Mutating a nanobody against a Saprospirales kinase domain protein

The target is a phosphoribulokinase/uridine kinase domain-containing protein from Saprospirales.

Target sequence: MVIGIGGASRAGKTTLAERLKQYFQQEGKPTTILHQDEFVFPIEQIPRINDLVDWECPASIDFRKLRQAIEERLLQFRVVLVEGLLAFADPAVDELYDKKIFLDIDEATFRERKASDRRWGMEPTWYVDHIWNSYCKYGRPAVEGHDWLVLNAAVPIDLAEVIRFLR

Starting nanobody, numbered sequentially: QVQLQESGGGLVQAGGSLRLSCAASGYTNSIRMMGWYRQAPGKEREFVAAISYDGITNYADSVKGRFTISRDNAKNTVYLQMNSLKPEDTAVYYCAATLGPFDDGELYWGQGTQVTVSS

In silico complex, binder last:
Amino acid sequence: MVIGIGGASRAGKTTLAERLKQYFQQEGKPTTILHQDEFVFPIEQIPRINDLVDWECPASIDFRKLRQAIEERLLQFRVVLVEGLLAFADPAVDELYDKKIFLDIDEATFRERKASDRRWGMEPTWYVDHIWNSYCKYGRPAVEGHDWLVLNAAVPIDLAEVIRFLR
Amino acid sequence: QVQLQESGGGLVQAGGSLRLSCAASGYTNSIRMMGWYRQAPGKEREFVAAISYDGITNYADSVKGRFTISRDNAKNTVYLQMNSLKPEDTAVYYCAATLGPFDDGELYWGQGTQVTVSS
């Protein structure tokens, strides 16, 4: 089973993926997580914005390597979790997902969480705007059909709801 | 996965200088941010300085004007030039890095290097 987990920066994708991994492993199902940020092209190939590396565009991600890694992990694991802001942006990767989870936040929540993130000091306001605009353009899928779960990531995630969806 | 190795720590007299280095190895294709934290005995680890791939820098107020961060992208190495050192700068200095894209990744940490500033 391949599960996609998408959502904005700081939406809690990685935390949910780790909680689901623990759940499936307790159920005796070998489970692995693929993090989209480990499938990035060499920096020289990534487009630039205002003379800076554009970390926020789909051209930054090597989706062929990501697809290949999913297929390889399915030889060893019963459950493959894929998490990233652009988890649903590439059709060839998207077709591999059996279940899709989207962690939705509004702009106000994003900006509050981003402003409180002091790991590197403060980023320029224009780049924070770029992160949000890129997410809106590339990271928000058109949510259609019955294989989607959309969660409000402004509140704590109800793991029991997620597990019911994955059954 | 990224591994970080610090060097250049030591004992120095107040008013002196030290230069720290941190080399990244492993998966280094997309190191977005590199920087330095420090932790004095009995205190929380605190931000010191950061530098992006494109050379955009950020400093804690307590070190502005005395410390300079720089980065050699070809070597995946970050440097901290520490001038006008004070006893209050005594700490273990940790290298930190995160991968791109999307500012979503976890911090990778080095093992730390001791800096001791004697009066």

All structures and binding effects here are computed estimates, untested by experiment.

The first candidate mutates the binder's CDR3 loop with D103S and D104R. D103 forms salt bridges with target K114 and R119, and D104 with target K13. Does it gain or lose affinity? It is predicted to lose affinity. S103 only grazes the target and R104 finds no steady partner, so the missing bridges are the likely cause.

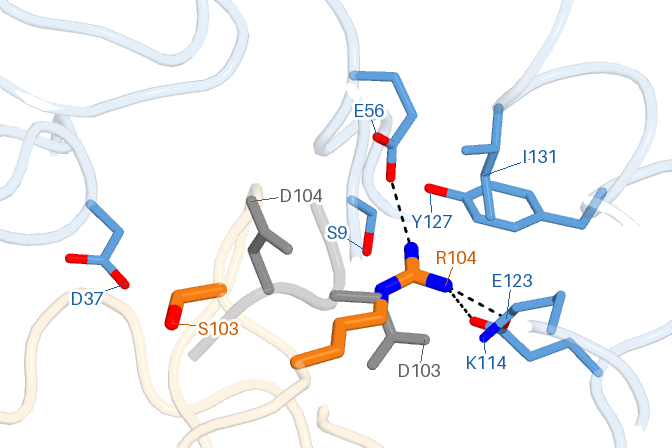
D103S and D104R near target S9, D37 and K114, with old side chains gray, new ones orange and target residues blue. Only one of the repeated predictions is pictured each time, with dashes for its possible hydrogen bonds; a bond that most other predictions lack is treated as absent in the text.

Would pairing D104R with E106P, which replaces a glutamate that just brushes target T14, improve on the starting nanobody? Yes, predicted binding improves, and this becomes the parent sequence. R104 now bridges to target D37, E38 and E83 and hydrogen bonds to H35, while P106 rests on target W120. Proline may shape the loop so that arginine reaches this acidic patch.

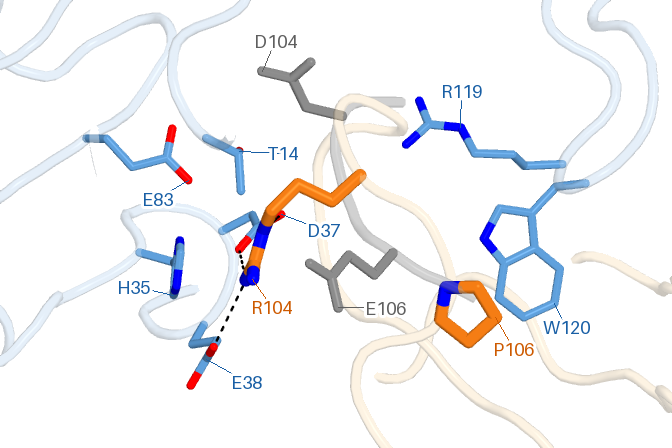
D104R and E106P with target H35, D37, E38, E83 and W120.

In this parent, binder D103 contacts target S9, R10 and R119 and bridges to K13. True or false: D103E costs some binding? False; modeled binding is retained, and the parent stays. E103 loses the hydrogen bonds to target R10 and R119 but keeps S9 and K13, suggesting that charge matters more than length.

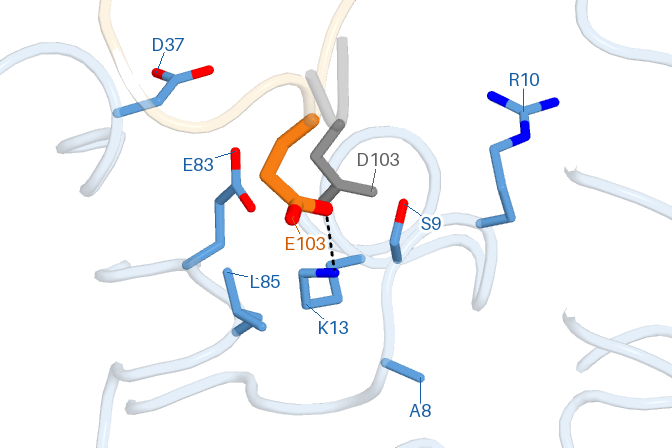
D103E beside target S9, R10 and K13.

In CDR2, binder D54 bridges to target R48, touches L52 and hydrogen bonds to the V53 backbone. Does D54N raise or lower affinity? Predicted affinity falls. Asparagine keeps every contact except the salt bridge, which suggests that a negative charge is useful here.

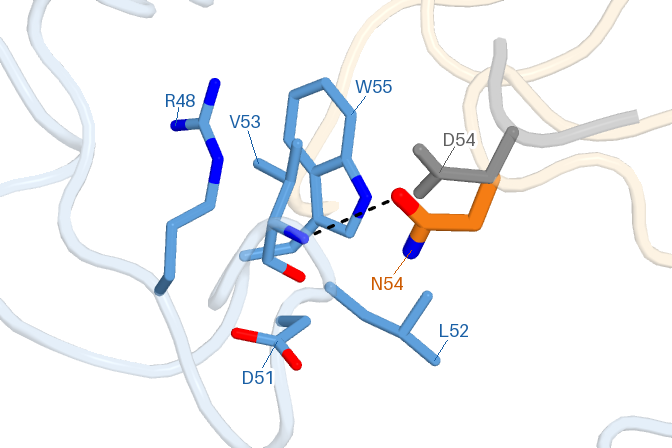
D54N with target R48, L52 and V53.

N29M and M33Y alter CDR1, where N29 meets target P42 and the I43 backbone, and M33 lies against target W120. Would this candidate be an upgrade? No, the prediction is a lateral change, and neither mutation is kept. Those contacts persist, and Y33 adds a hydrogen bond to target E123 without evident net benefit.

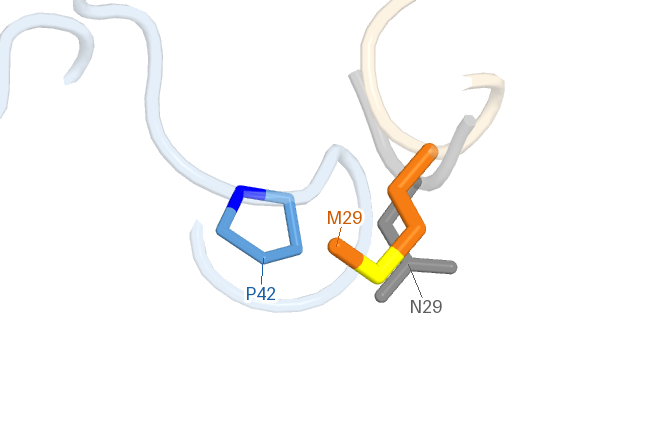
N29M beside target P42.

Binder A50 sits against target W120, and binder L99 against target E38. True or false: A50K with L99V weakens binding? True, according to the prediction. Both contacts survive and K50 adds a bond to the target W120 backbone, but binder Y27 loses its bond to target V40. The contacts do not clearly explain the loss.

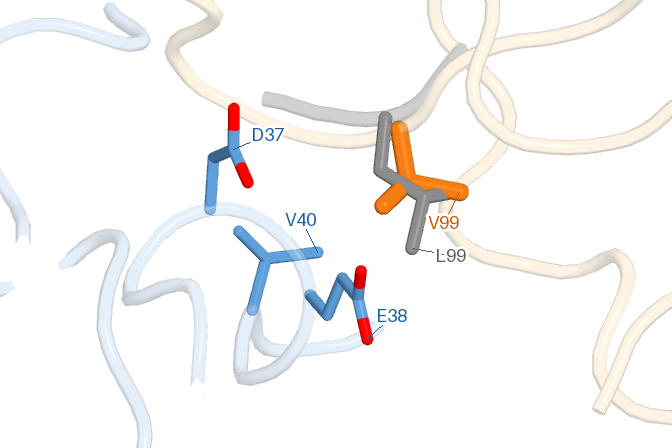
L99V near target D37, E38 and V40.

Binder G105 skims target R119 and W120, and binder P106 leans on that tryptophan. Do G105N and P106L together gain or lose affinity? They lose it in the model. N105 makes only glancing contacts, and L106 moves to target H35. Replacing both glycine and proline, with their unusual backbone preferences, probably reshapes the loop.

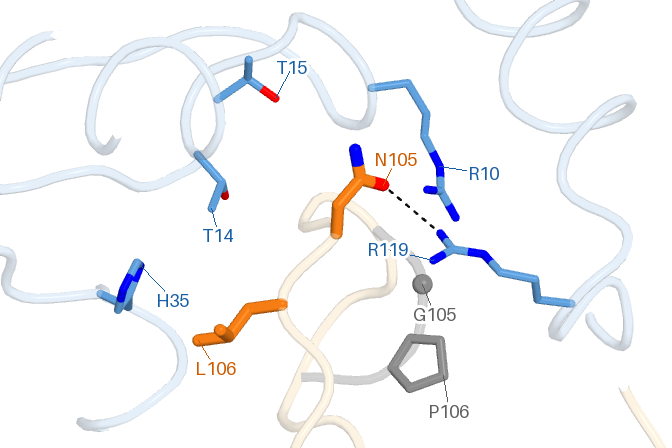
G105N and P106L near target T14, H35 and R119, with the old binder overlaid on the new pose.

Would L99R with D103P improve on the parent, where L99 touches target E38 and D103 engages target S9, R10, K13 and R119? No, it is a predicted setback. R99 gains a salt bridge to target E38, but P103 makes almost no contact. Losing the aspartate's polar network plausibly outweighs the new bridge.

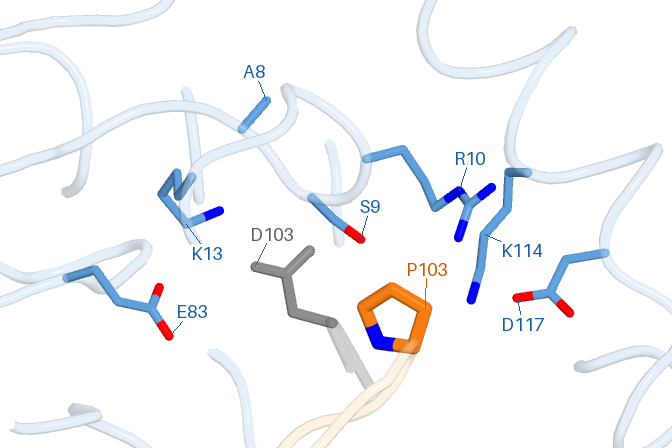
D103P among target S9, R10, K13 and K114.

Binder R32 lies on target W55 and bridges to E56, while binder L107 hardly reaches target D37 and E38. True or false: R32N with L107K sacrifices binding? False; predicted binding rises, and both mutations join the parent sequence. N32 keeps the contact with target W55, and K107 bridges to target E38. Another positive charge at the acidic patch may help, though neither mutation is tested alone.

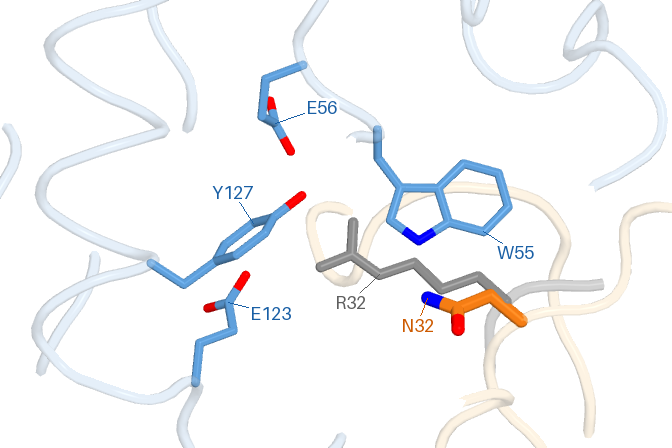
R32N beside target W55 and E56.

Binder F102 rests against target E123. Does F102R gain or lose affinity? It gains predicted affinity and is carried forward. R102 still touches target E123, and adds contact with W120 and a hydrogen bond to the G121 backbone. Arginine's long chain and polar tip probably allow both. Elsewhere, binder D103 gains a bridge to target K114, while binder D54 loses its bridge to target R48.

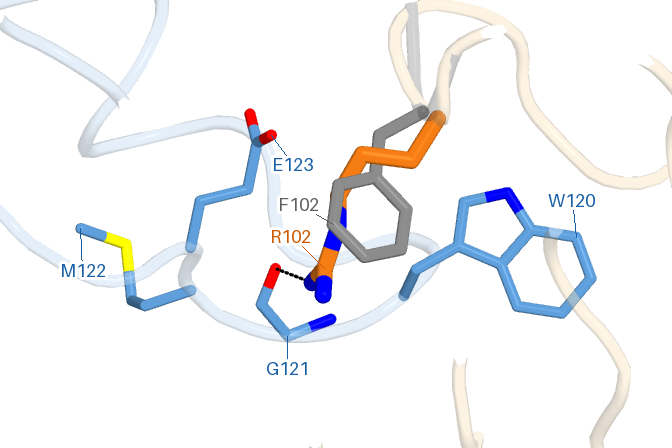
F102R with target W120, G121 and E123.

D54Q and N58I change CDR2, where D54 contacts target L52 and V53, and N58 touches target W120 and G121 and bonds to the M122 backbone. Would this swap help? No, it is a large predicted setback. Q54 shifts its hydrogen bond to target D51, and I58 retains only target G121. Isoleucine's side chain cannot hydrogen bond, which may explain part of the drop.

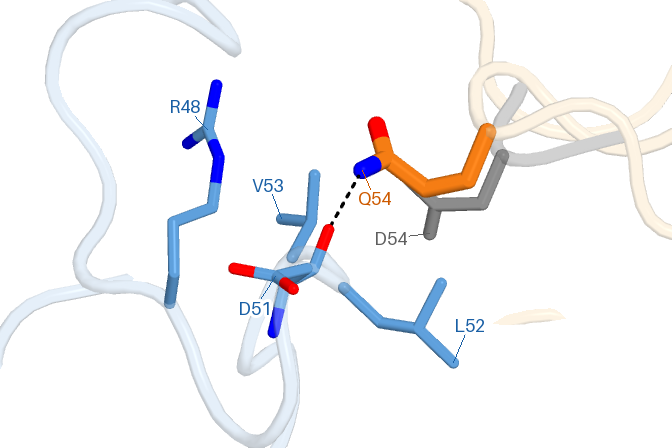
D54Q near target D51, L52 and V53.

Binder G35 scarcely meets target W120, while binder D54 holds target L52 and V53. True or false: G35D with D54N costs binding? True, and the computed loss is large. N54 keeps its contacts and D35 only brushes target R119, but binder F47 and A50 lose target W120. D54N was unfavorable alone, and the new aspartate may also disturb the tryptophan's seat.

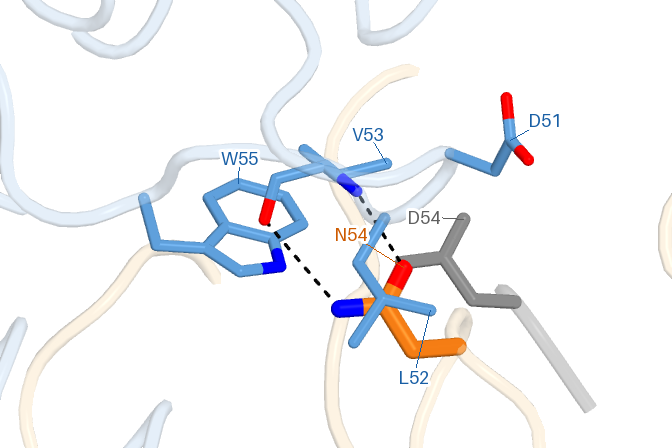
D54N beside target L52, V53 and W55.

Binder R104 bridges to target D37 and E83 and bonds to T14 and H35, while binder P106 covers target W120. What do R104D and P106E, which restore the starting residues, do to affinity? Predicted affinity drops sharply. E106 bridges to target R119, but D104 is left nearly without contacts, probably repelled by the acidic patch.

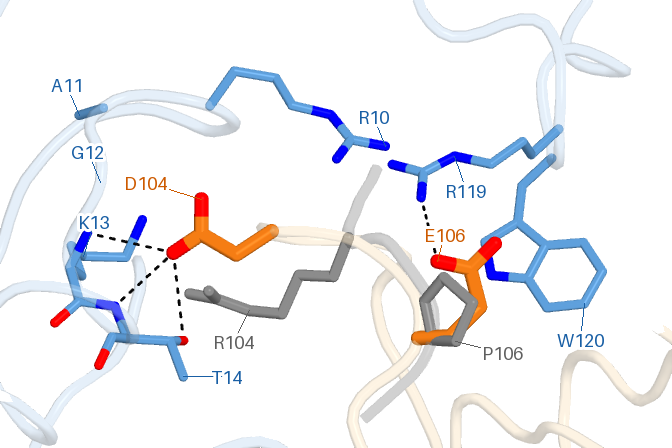
R104D and P106E near target T14, R119 and W120, with the old binder overlaid on the new pose.

Would G35I with K107R beat the parent, where G35 lies at the edge of target W120 and K107 bridges to target E38? No, modeled binding is far worse. I35 presses on target W120, R107 loses the bridge, and binder D103 lets go of target S9 and K114. Extra bulk may displace CDR3, though either mutation could be responsible.

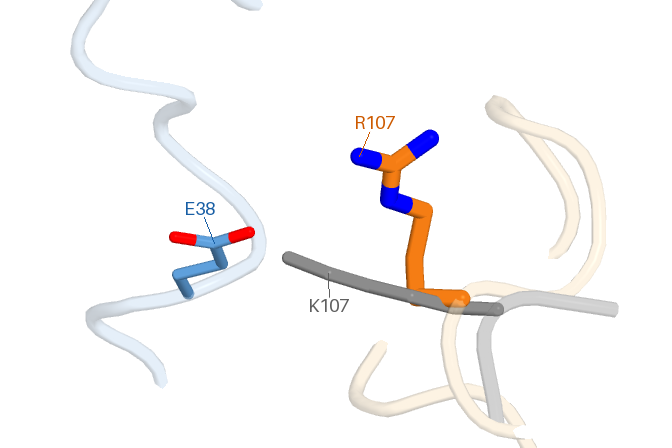
K107R beside target E38.

Binder Y53 nestles against target I43 and V53. True or false: Y53R gives up some binding? True, binding is predicted to weaken. R53 keeps target I43 but loses V53, suggesting that an aromatic ring suits this hydrophobic surface better than a flexible, charged chain.

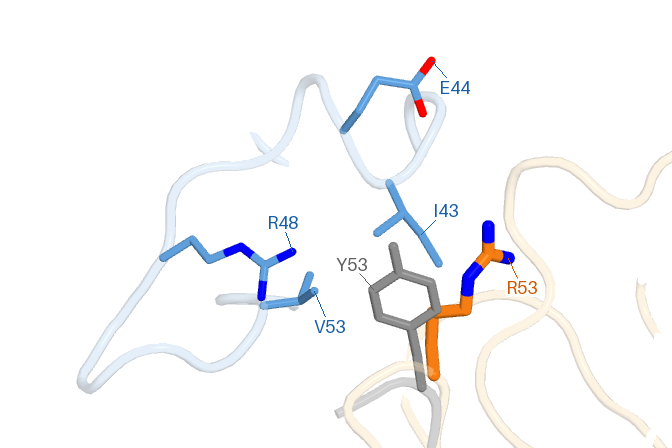
Y53R with target I43, R48 and V53.

Binder R102 contacts target W120, G121 and E123, and binder R104 bridges to target D37 and E83. Does combining R102F and R104D gain or lose affinity? The expected result is a loss. F102 keeps the packing without the hydrogen bond, and D104 still bonds to target T14 and W120 but forms neither bridge. Those missing polar contacts likely account for it.

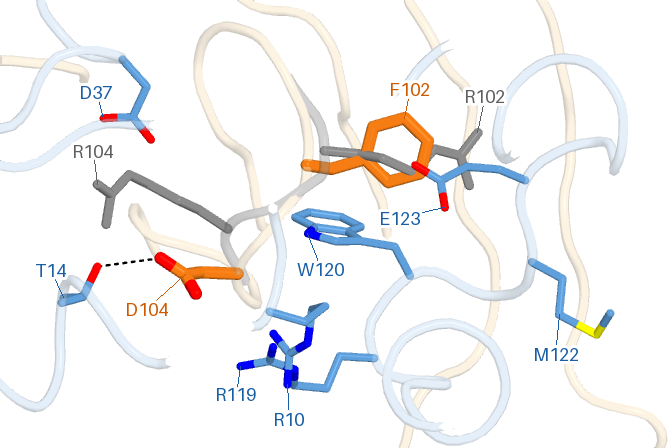
R102F and R104D among target T14, D37, W120 and E123.

The best design carries R32N, F102R, D104R, E106P and L107K. Its interface is modeled with confidence, and it is predicted to bind far better than the starting nanobody.

Final sequence: QVQLQESGGGLVQAGGSLRLSCAASGYTNSINMMGWYRQAPGKEREFVAAISYDGITNYADSVKGRFTISRDNAKNTVYLQMNSLKPEDTAVYYCAATLGPRDRGPKYWGQGTQVTVSS

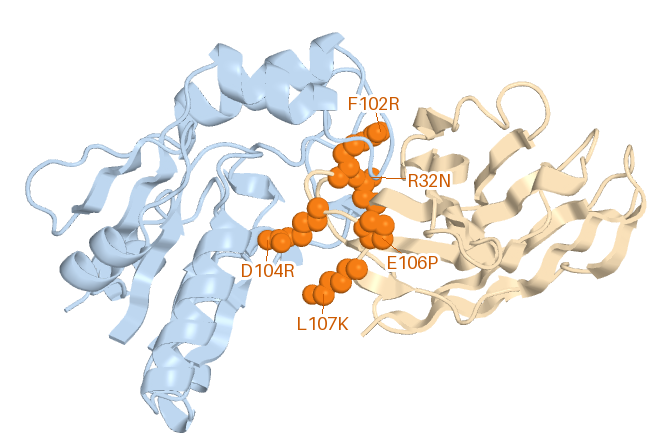
The final complex, with the target pale blue, the binder pale orange and mutated side chains as orange spheres.

The predictions favor a binder that surrounds target W120, here using M33, F47, A50, N58, A96, T98, R102 and P106. They also favor positive charge facing target D37, E38 and E83, supplied by binder R104 and K107, with glycine and proline between them. Binder position 103 does best with an acid that can reach a target lysine. In CDR2, the preferences are an aromatic ring at 53, aspartate at 54 and a hydrogen-bonding side chain at 58.

The models argue against removing the acid at binder position 54 or 103, placing one at 104, or putting arginine at 53. Both candidates that enlarge binder G35 fare much worse, although each carries a second mutation, so glycine remains the safer choice there.